Designing an antibody Fv against an Acetobacter carrier domain-containing protein

The target is a carrier domain-containing protein from Acetobacter.

Target sequence: MIDVARQVTRIIAEETSRKEEDISRESSLSNDLGMNSDALLDLGLSLEDHFGIEITLADAARVLIALSTVQDVIDLIVQKTPR

Starting Fv, with each chain numbered sequentially: VH: QVQLQESGAELVRPGASVKLSCKASGYSFTLYRMNWVKQRPGQGLEWIGNINGYNGETNYNQKFKDKATLTVDKSSNTAYIQLSSPTSEDSAVYYCTRAKKALDYWGQGTTLTVSA VL: DIQLTQSPALMSASPGEKVTMTCSASSSVKRLYWYQQKPRSSPKPWIYLASNLASGVPARFSGSGSGTSYSLTISSMEAEDAATYYCQQSSYGKITFGGGTKLELK

The structures and outcomes described here all come from computation, not from measurements of binding.

If heavy Ser28→Arg/Tyr32→Lys/Asn55→Asp is engineered into the starting Fv, our first baseline, the target is predicted to find it a far looser partner. In CDR-H1, Lys32 replaces the tyrosine's hydrogen bond to target Glu14 with a salt bridge, but Arg28 brings positive charge close to target Arg10. Heavy Thr30 loses its hydrogen bond to that arginine, and heavy Leu31 leaves target Ile11. Repulsion may contribute, though this design cannot separate the substitutions.

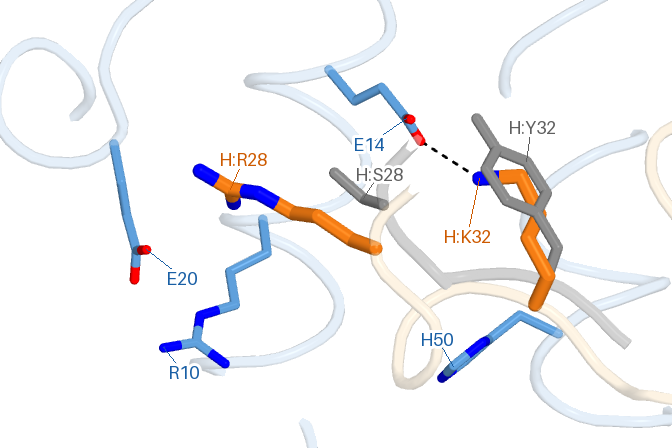
Heavy Tyr32→Lys and Ser28→Arg near target Arg10, Glu14, Glu20 and His50, with old side chains gray, new ones orange and target residues blue. These views use one predicted model apiece and draw its polar contacts as dashes; the text goes by what most predictions agree on, which may be fewer bonds.

After heavy Asn55→Asp alone, the predicted affinity is about the same. This CDR-H2 residue goes from grazing target Ile2 to resting against it, with no evident benefit. The previous loss therefore probably involves the CDR-H1 substitutions, and the baseline stays.

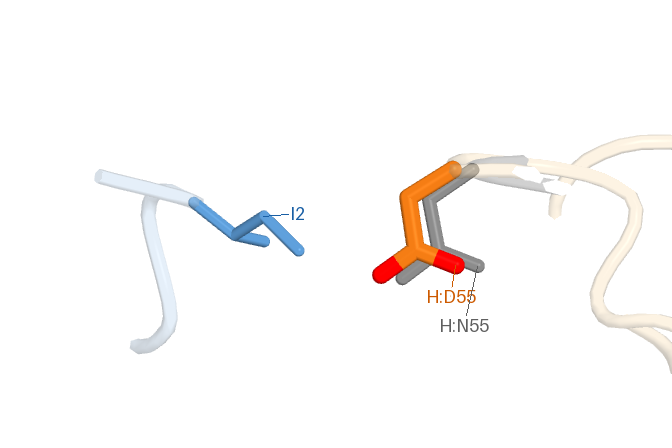
Heavy Asn55→Asp beside target Ile2.

Against the target, heavy Tyr32→Arg makes for a worse binder in the model. The tyrosine's hydrogen bond to target Glu14 gives way to salt bridges with Glu14 and Glu15 and a hydrogen bond to Ser46. Across the interface, however, light Lys30 and Arg31 lose their bridges to target Glu48 and Asp49, respectively. Local charge complementarity seems to come at the light chain's expense.

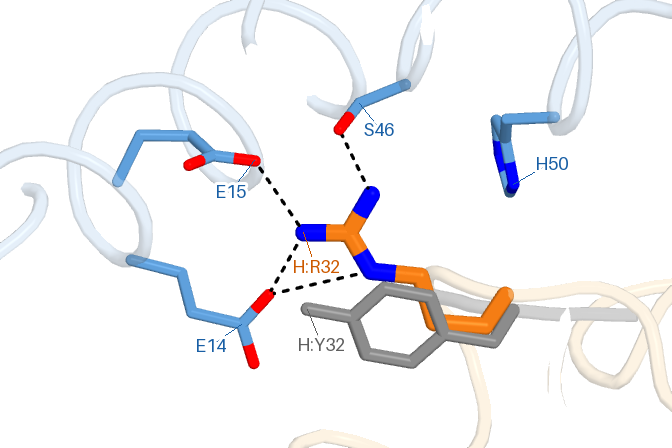
Heavy Tyr32→Arg with target Glu14, Glu15, Ser46 and His50.

With light Leu49→Val built in, the target is expected to find the Fv a looser partner. This CDR-L2 leucine brushes target Leu41 and Leu45, whereas the shorter valine reaches only Leu45. Even marginal hydrophobic cover may be useful here.

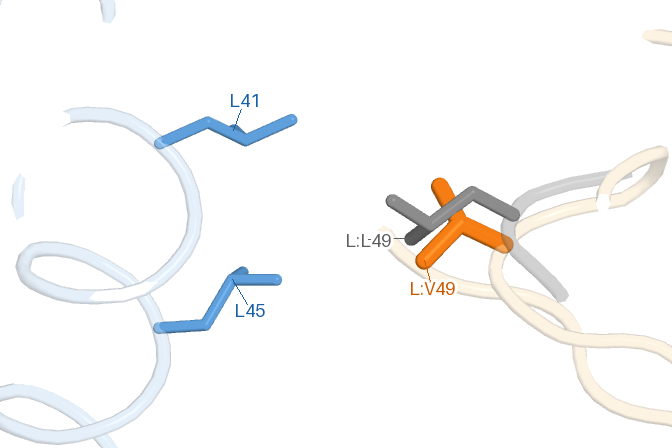
Light Leu49→Val near target Leu41 and Leu45.

After heavy Tyr54→Asn/Lys100→Glu and light Tyr92→Val, the computed affinity is far lower. The model cannot place the Fv reliably, so new contacts cannot be read. In the baseline, heavy Tyr54 lies against target Gln7, light Tyr92 contacts and hydrogen-bonds to target Glu54, and heavy Lys100 sits near target Glu14 and Glu15. Losing both rings could hurt, as could putting an acid beside acids.

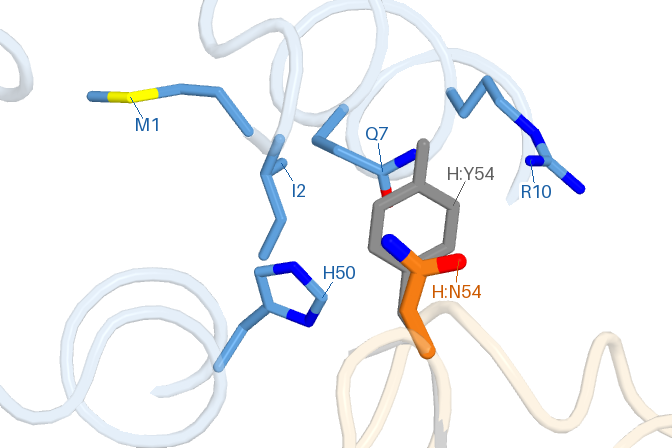
Heavy Tyr54→Asn with target Met1, Ile2, Gln7, Arg10 and His50.

Heavy Asn52→Ser makes for a worse predicted binder. The CDR-H2 asparagine hydrogen-bonds to the backbone of target His50, at the end of a helix. Serine, presumably too short, makes no lasting contact.

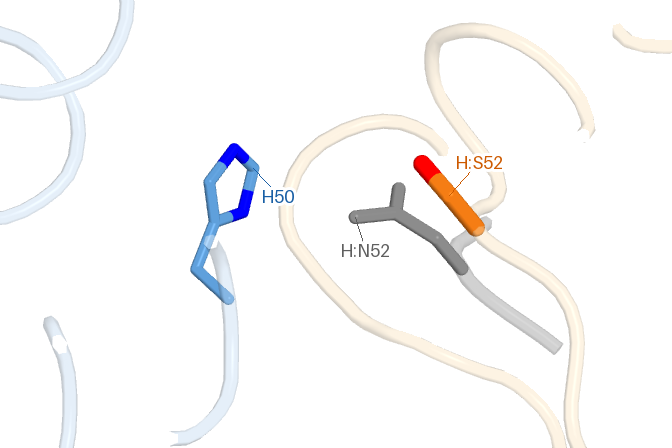
Heavy Asn52→Ser beside target His50.

If heavy Asn52→Leu goes in instead, the target should find a tighter partner, according to the model. Leucine also gives up the hydrogen bond, but it nestles against target His50. Meanwhile, heavy Lys101 gains a backbone hydrogen bond to target Asp49, and light Tyr92 now bonds to target Glu54 through its own backbone. Taken with serine, this suggests that filling the space beside His50 matters more than polarity. This design becomes the baseline.

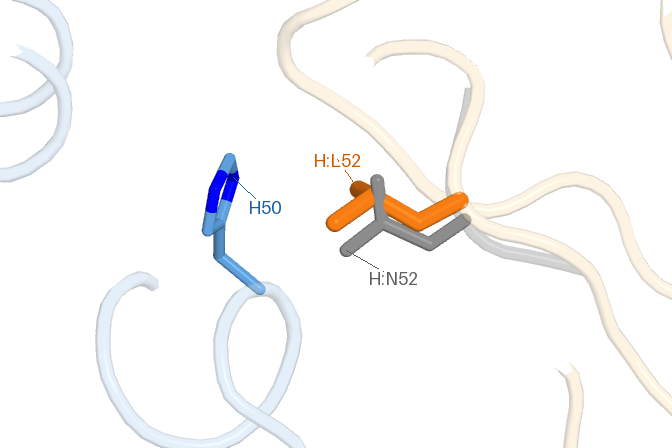
Heavy Asn52→Leu beside target His50.

After heavy Tyr32→Ile/Tyr54→Phe and light Gly93→Pro, the predicted affinity is much lower, and no dependable arrangement of the complex emerges. Isoleucine cannot reproduce the tyrosine's hydrogen bond to target Glu14, phenylalanine strips the hydroxyl from the ring beside target Gln7, and proline constrains CDR-L3 near target Gly52. Any of these could be responsible.

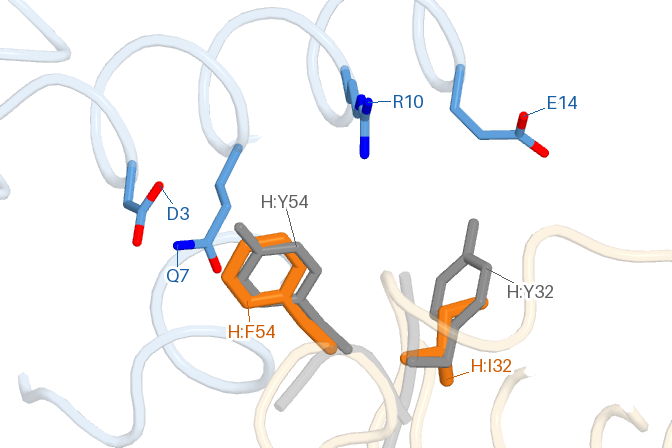
Heavy Tyr54→Phe and Tyr32→Ile with target Asp3, Gln7, Arg10 and Glu14.

Against the target, heavy Leu31→Asp with light Leu49→Val/Tyr92→Asn makes for a far worse modelled binder. Heavy Leu31 lies across target Arg10, Ile11 and Glu14, while the aspartate pairs with Arg6 and Arg10 in a shifted complex. Light Val49 loses target Leu45, and light Asn92 touches target Ile53 and Glu54 without the backbone hydrogen bond. Heavy Thr30, Arg33 and Leu52 all lose contacts too. The new salt bridges apparently cannot compensate, although light Val49 is already unfavorable alone.

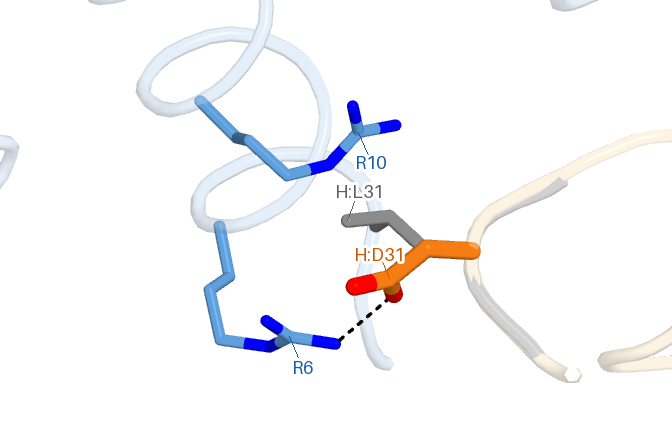
Heavy Leu31→Asp near target Arg6 and Arg10, with the old binder laid onto the new pose.

If heavy Lys101→His is introduced, the target is predicted to find a looser partner. This CDR-H3 lysine lies along target Asp42 and Leu45, with its backbone bonded to Asp49. Histidine keeps Leu45 and hydrogen-bonds to Asp42, but lacks the Asp49 bond. Target Glu14 gains hydrogen bonds to heavy Ser28 while losing its polar links to heavy Tyr32 and Lys100. Giving up positive charge beside an acidic helix may be part of the cost.

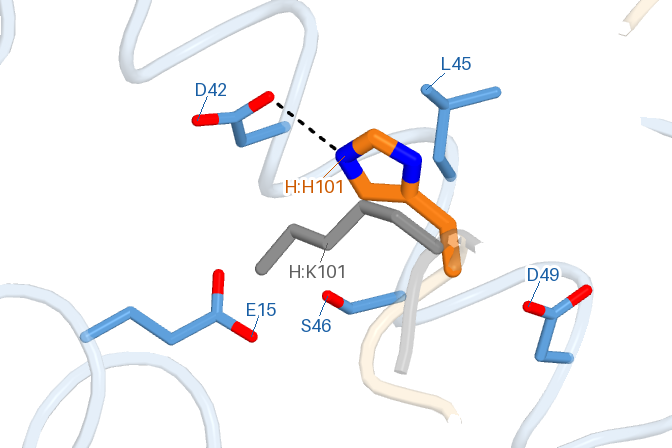
Heavy Lys101→His with target Glu15, Asp42, Leu45, Ser46 and Asp49.

After heavy Arg33→Gly, the expected affinity is lower. The CDR-H1 arginine hydrogen-bonds to the backbone of target Asp49 and His50, whose carbonyls at the helix end are natural partners for a guanidinium group. Glycine offers nothing in its place. Heavy Tyr54 picks up target His50 and Phe51, but heavy Leu52 loses His50, suggesting that the arginine also helps position its neighbors.

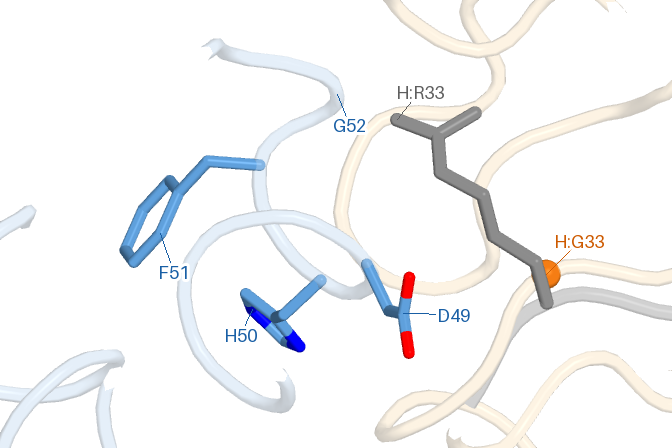
Heavy Arg33→Gly with target Asp49, His50, Phe51 and Gly52.

Heavy Ser28→Arg/Tyr54→Trp with light Gly93→Arg makes for a worse binder by prediction. Heavy Trp54 extends the contact with target Gln7 to Asp3, and light Arg93 bonds to the backbone of target Gly52. Heavy Arg28 reaches target Glu20 but again approaches Arg10. Heavy Tyr32 and Lys100 lose their bonds to target Glu14, and heavy Lys101 its bond to Asp49, so the added contacts seem to displace more useful ones.

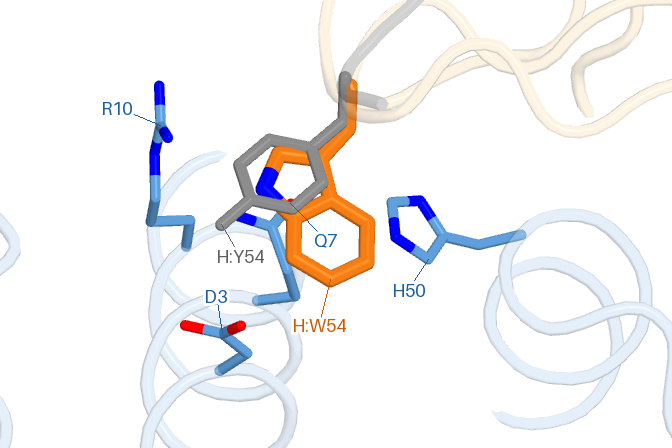
Heavy Tyr54→Trp with target Asp3, Gln7, Arg10 and His50.

If heavy Glu57→Met is engineered in, the target is expected to find an essentially unchanged partner. The CDR-H2 glutamate only skims target His50 and Phe51, and methionine lies against target Ile2 instead. As at heavy position 55, reaching Ile2 seems to add little, and the baseline stays.

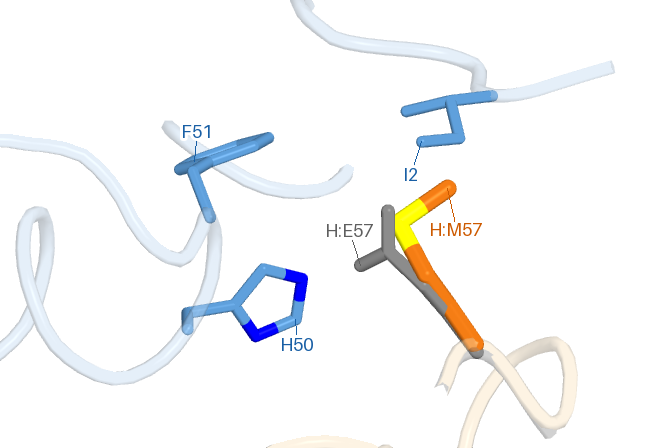
Heavy Glu57→Met with target Ile2, His50 and Phe51.

After heavy Ala99→Leu/Lys101→His and light Ser90→Thr, the predicted affinity is higher. In CDR-H3, Leu99 presses against target Asp49, which alanine hardly reaches. His101 retains the lysine's contacts with target Asp42, Leu45 and Asp49, and adds hydrogen bonds to Ser46 and the Asp42 backbone. Light Thr90, like the serine, stays at the margin. Since histidine alone is unfavorable, its surroundings appear to matter. Leu99 may help seat the loop, but neither accompanying substitution is tested alone. All three pass into the baseline.

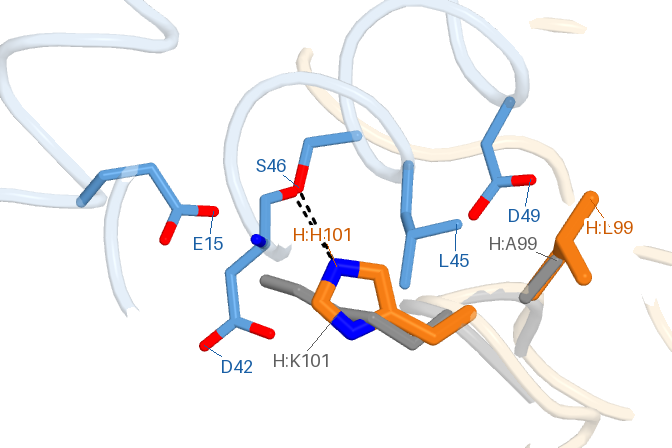
Heavy Lys101→His and Ala99→Leu with target Glu15, Asp42, Leu45, Ser46 and Asp49.

Against the target, heavy Leu52→Phe with light Arg31→Lys/Leu49→Gly makes for a far worse computed binder. Heavy Phe52 keeps target His50 and adds Ile2. Light Lys31 preserves the CDR-L1 salt bridges to target Glu48 and Asp49 but loses the arginine's contact with Leu45, and light Gly49 no longer reaches Leu41 or Leu45. Uncovering this hydrophobic patch would fit the valine result, though the phenylalanine could also be at fault.

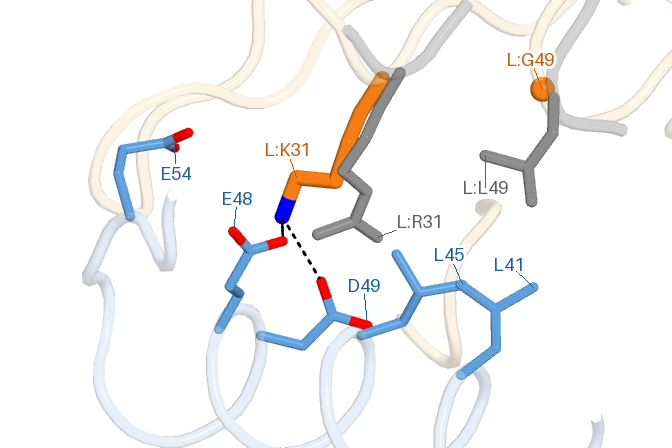
Light Arg31→Lys and Leu49→Gly with target Leu41, Leu45, Glu48, Asp49 and Glu54.

With heavy Ser28→Thr and light Lys30→Arg/Lys94→Ile built in, the target is predicted to find much the same partner. Light Arg30 reproduces the lysine's salt bridges to target Glu48 and Glu54 and its hydrogen bond to the Ile55 backbone. Heavy position 28 remains marginal and light position 94 makes no persistent contact, so the baseline stays.

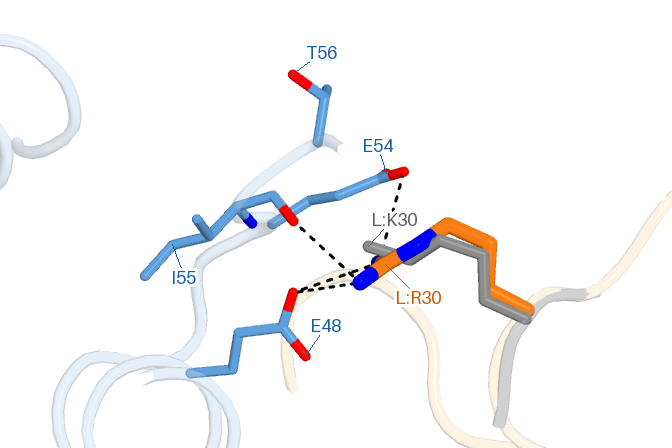
Light Lys30→Arg with target Glu48, Glu54, Ile55 and Thr56.

The best design overall carries heavy Asn52→Leu/Ala99→Leu/Lys101→His and light Ser90→Thr. It is predicted to bind far better than the starting Fv, with a confidently modelled interface.

Final Fv: VH: QVQLQESGAELVRPGASVKLSCKASGYSFTLYRMNWVKQRPGQGLEWIGNILGYNGETNYNQKFKDKATLTVDKSSNTAYIQLSSPTSEDSAVYYCTRLKHALDYWGQGTTLTVSA VL: DIQLTQSPALMSASPGEKVTMTCSASSSVKRLYWYQQKPRSSPKPWIYLASNLASGVPARFSGSGSGTSYSLTISSMEAEDAATYYCQQTSYGKITFGGGTKLELK

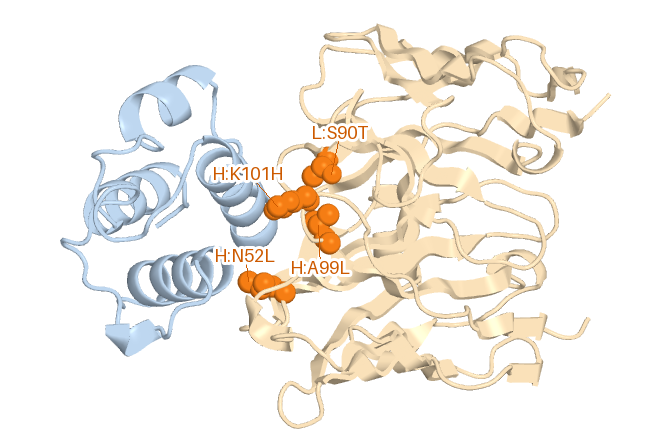
The final complex, with the target pale blue, the binder pale orange and side chains that differ from the start shown as orange spheres.

The predictions favor a binder that closely follows the target helix from Asp42 to His50. At its end, they favor arginine at heavy 33 for the backbone and leucine at heavy 52 against His50. Along it, they favor histidine at heavy 101 only in company with heavy Leu99 and light Thr90. Target Glu48, Asp49 and Glu54 suit positive light-chain residues: lysine or arginine at 30, and arginine at 31, which joins light Leu49 in covering target Leu45. Light Tyr92 holds the adjoining loop, while heavy Thr30, Leu31, Tyr32 and Tyr54 supply hydrogen bonds and packing around target Gln7, Arg10 and Glu14.

The predictions argue against shortening heavy 33, heavy 52 or light 49, and against arginine at heavy 32. Less certainly, because the evidence comes from combined substitutions, they disfavor positive charge near target Arg10 and replacing the interface tyrosines. New salt bridges appear to offer little here when they disturb the existing fit.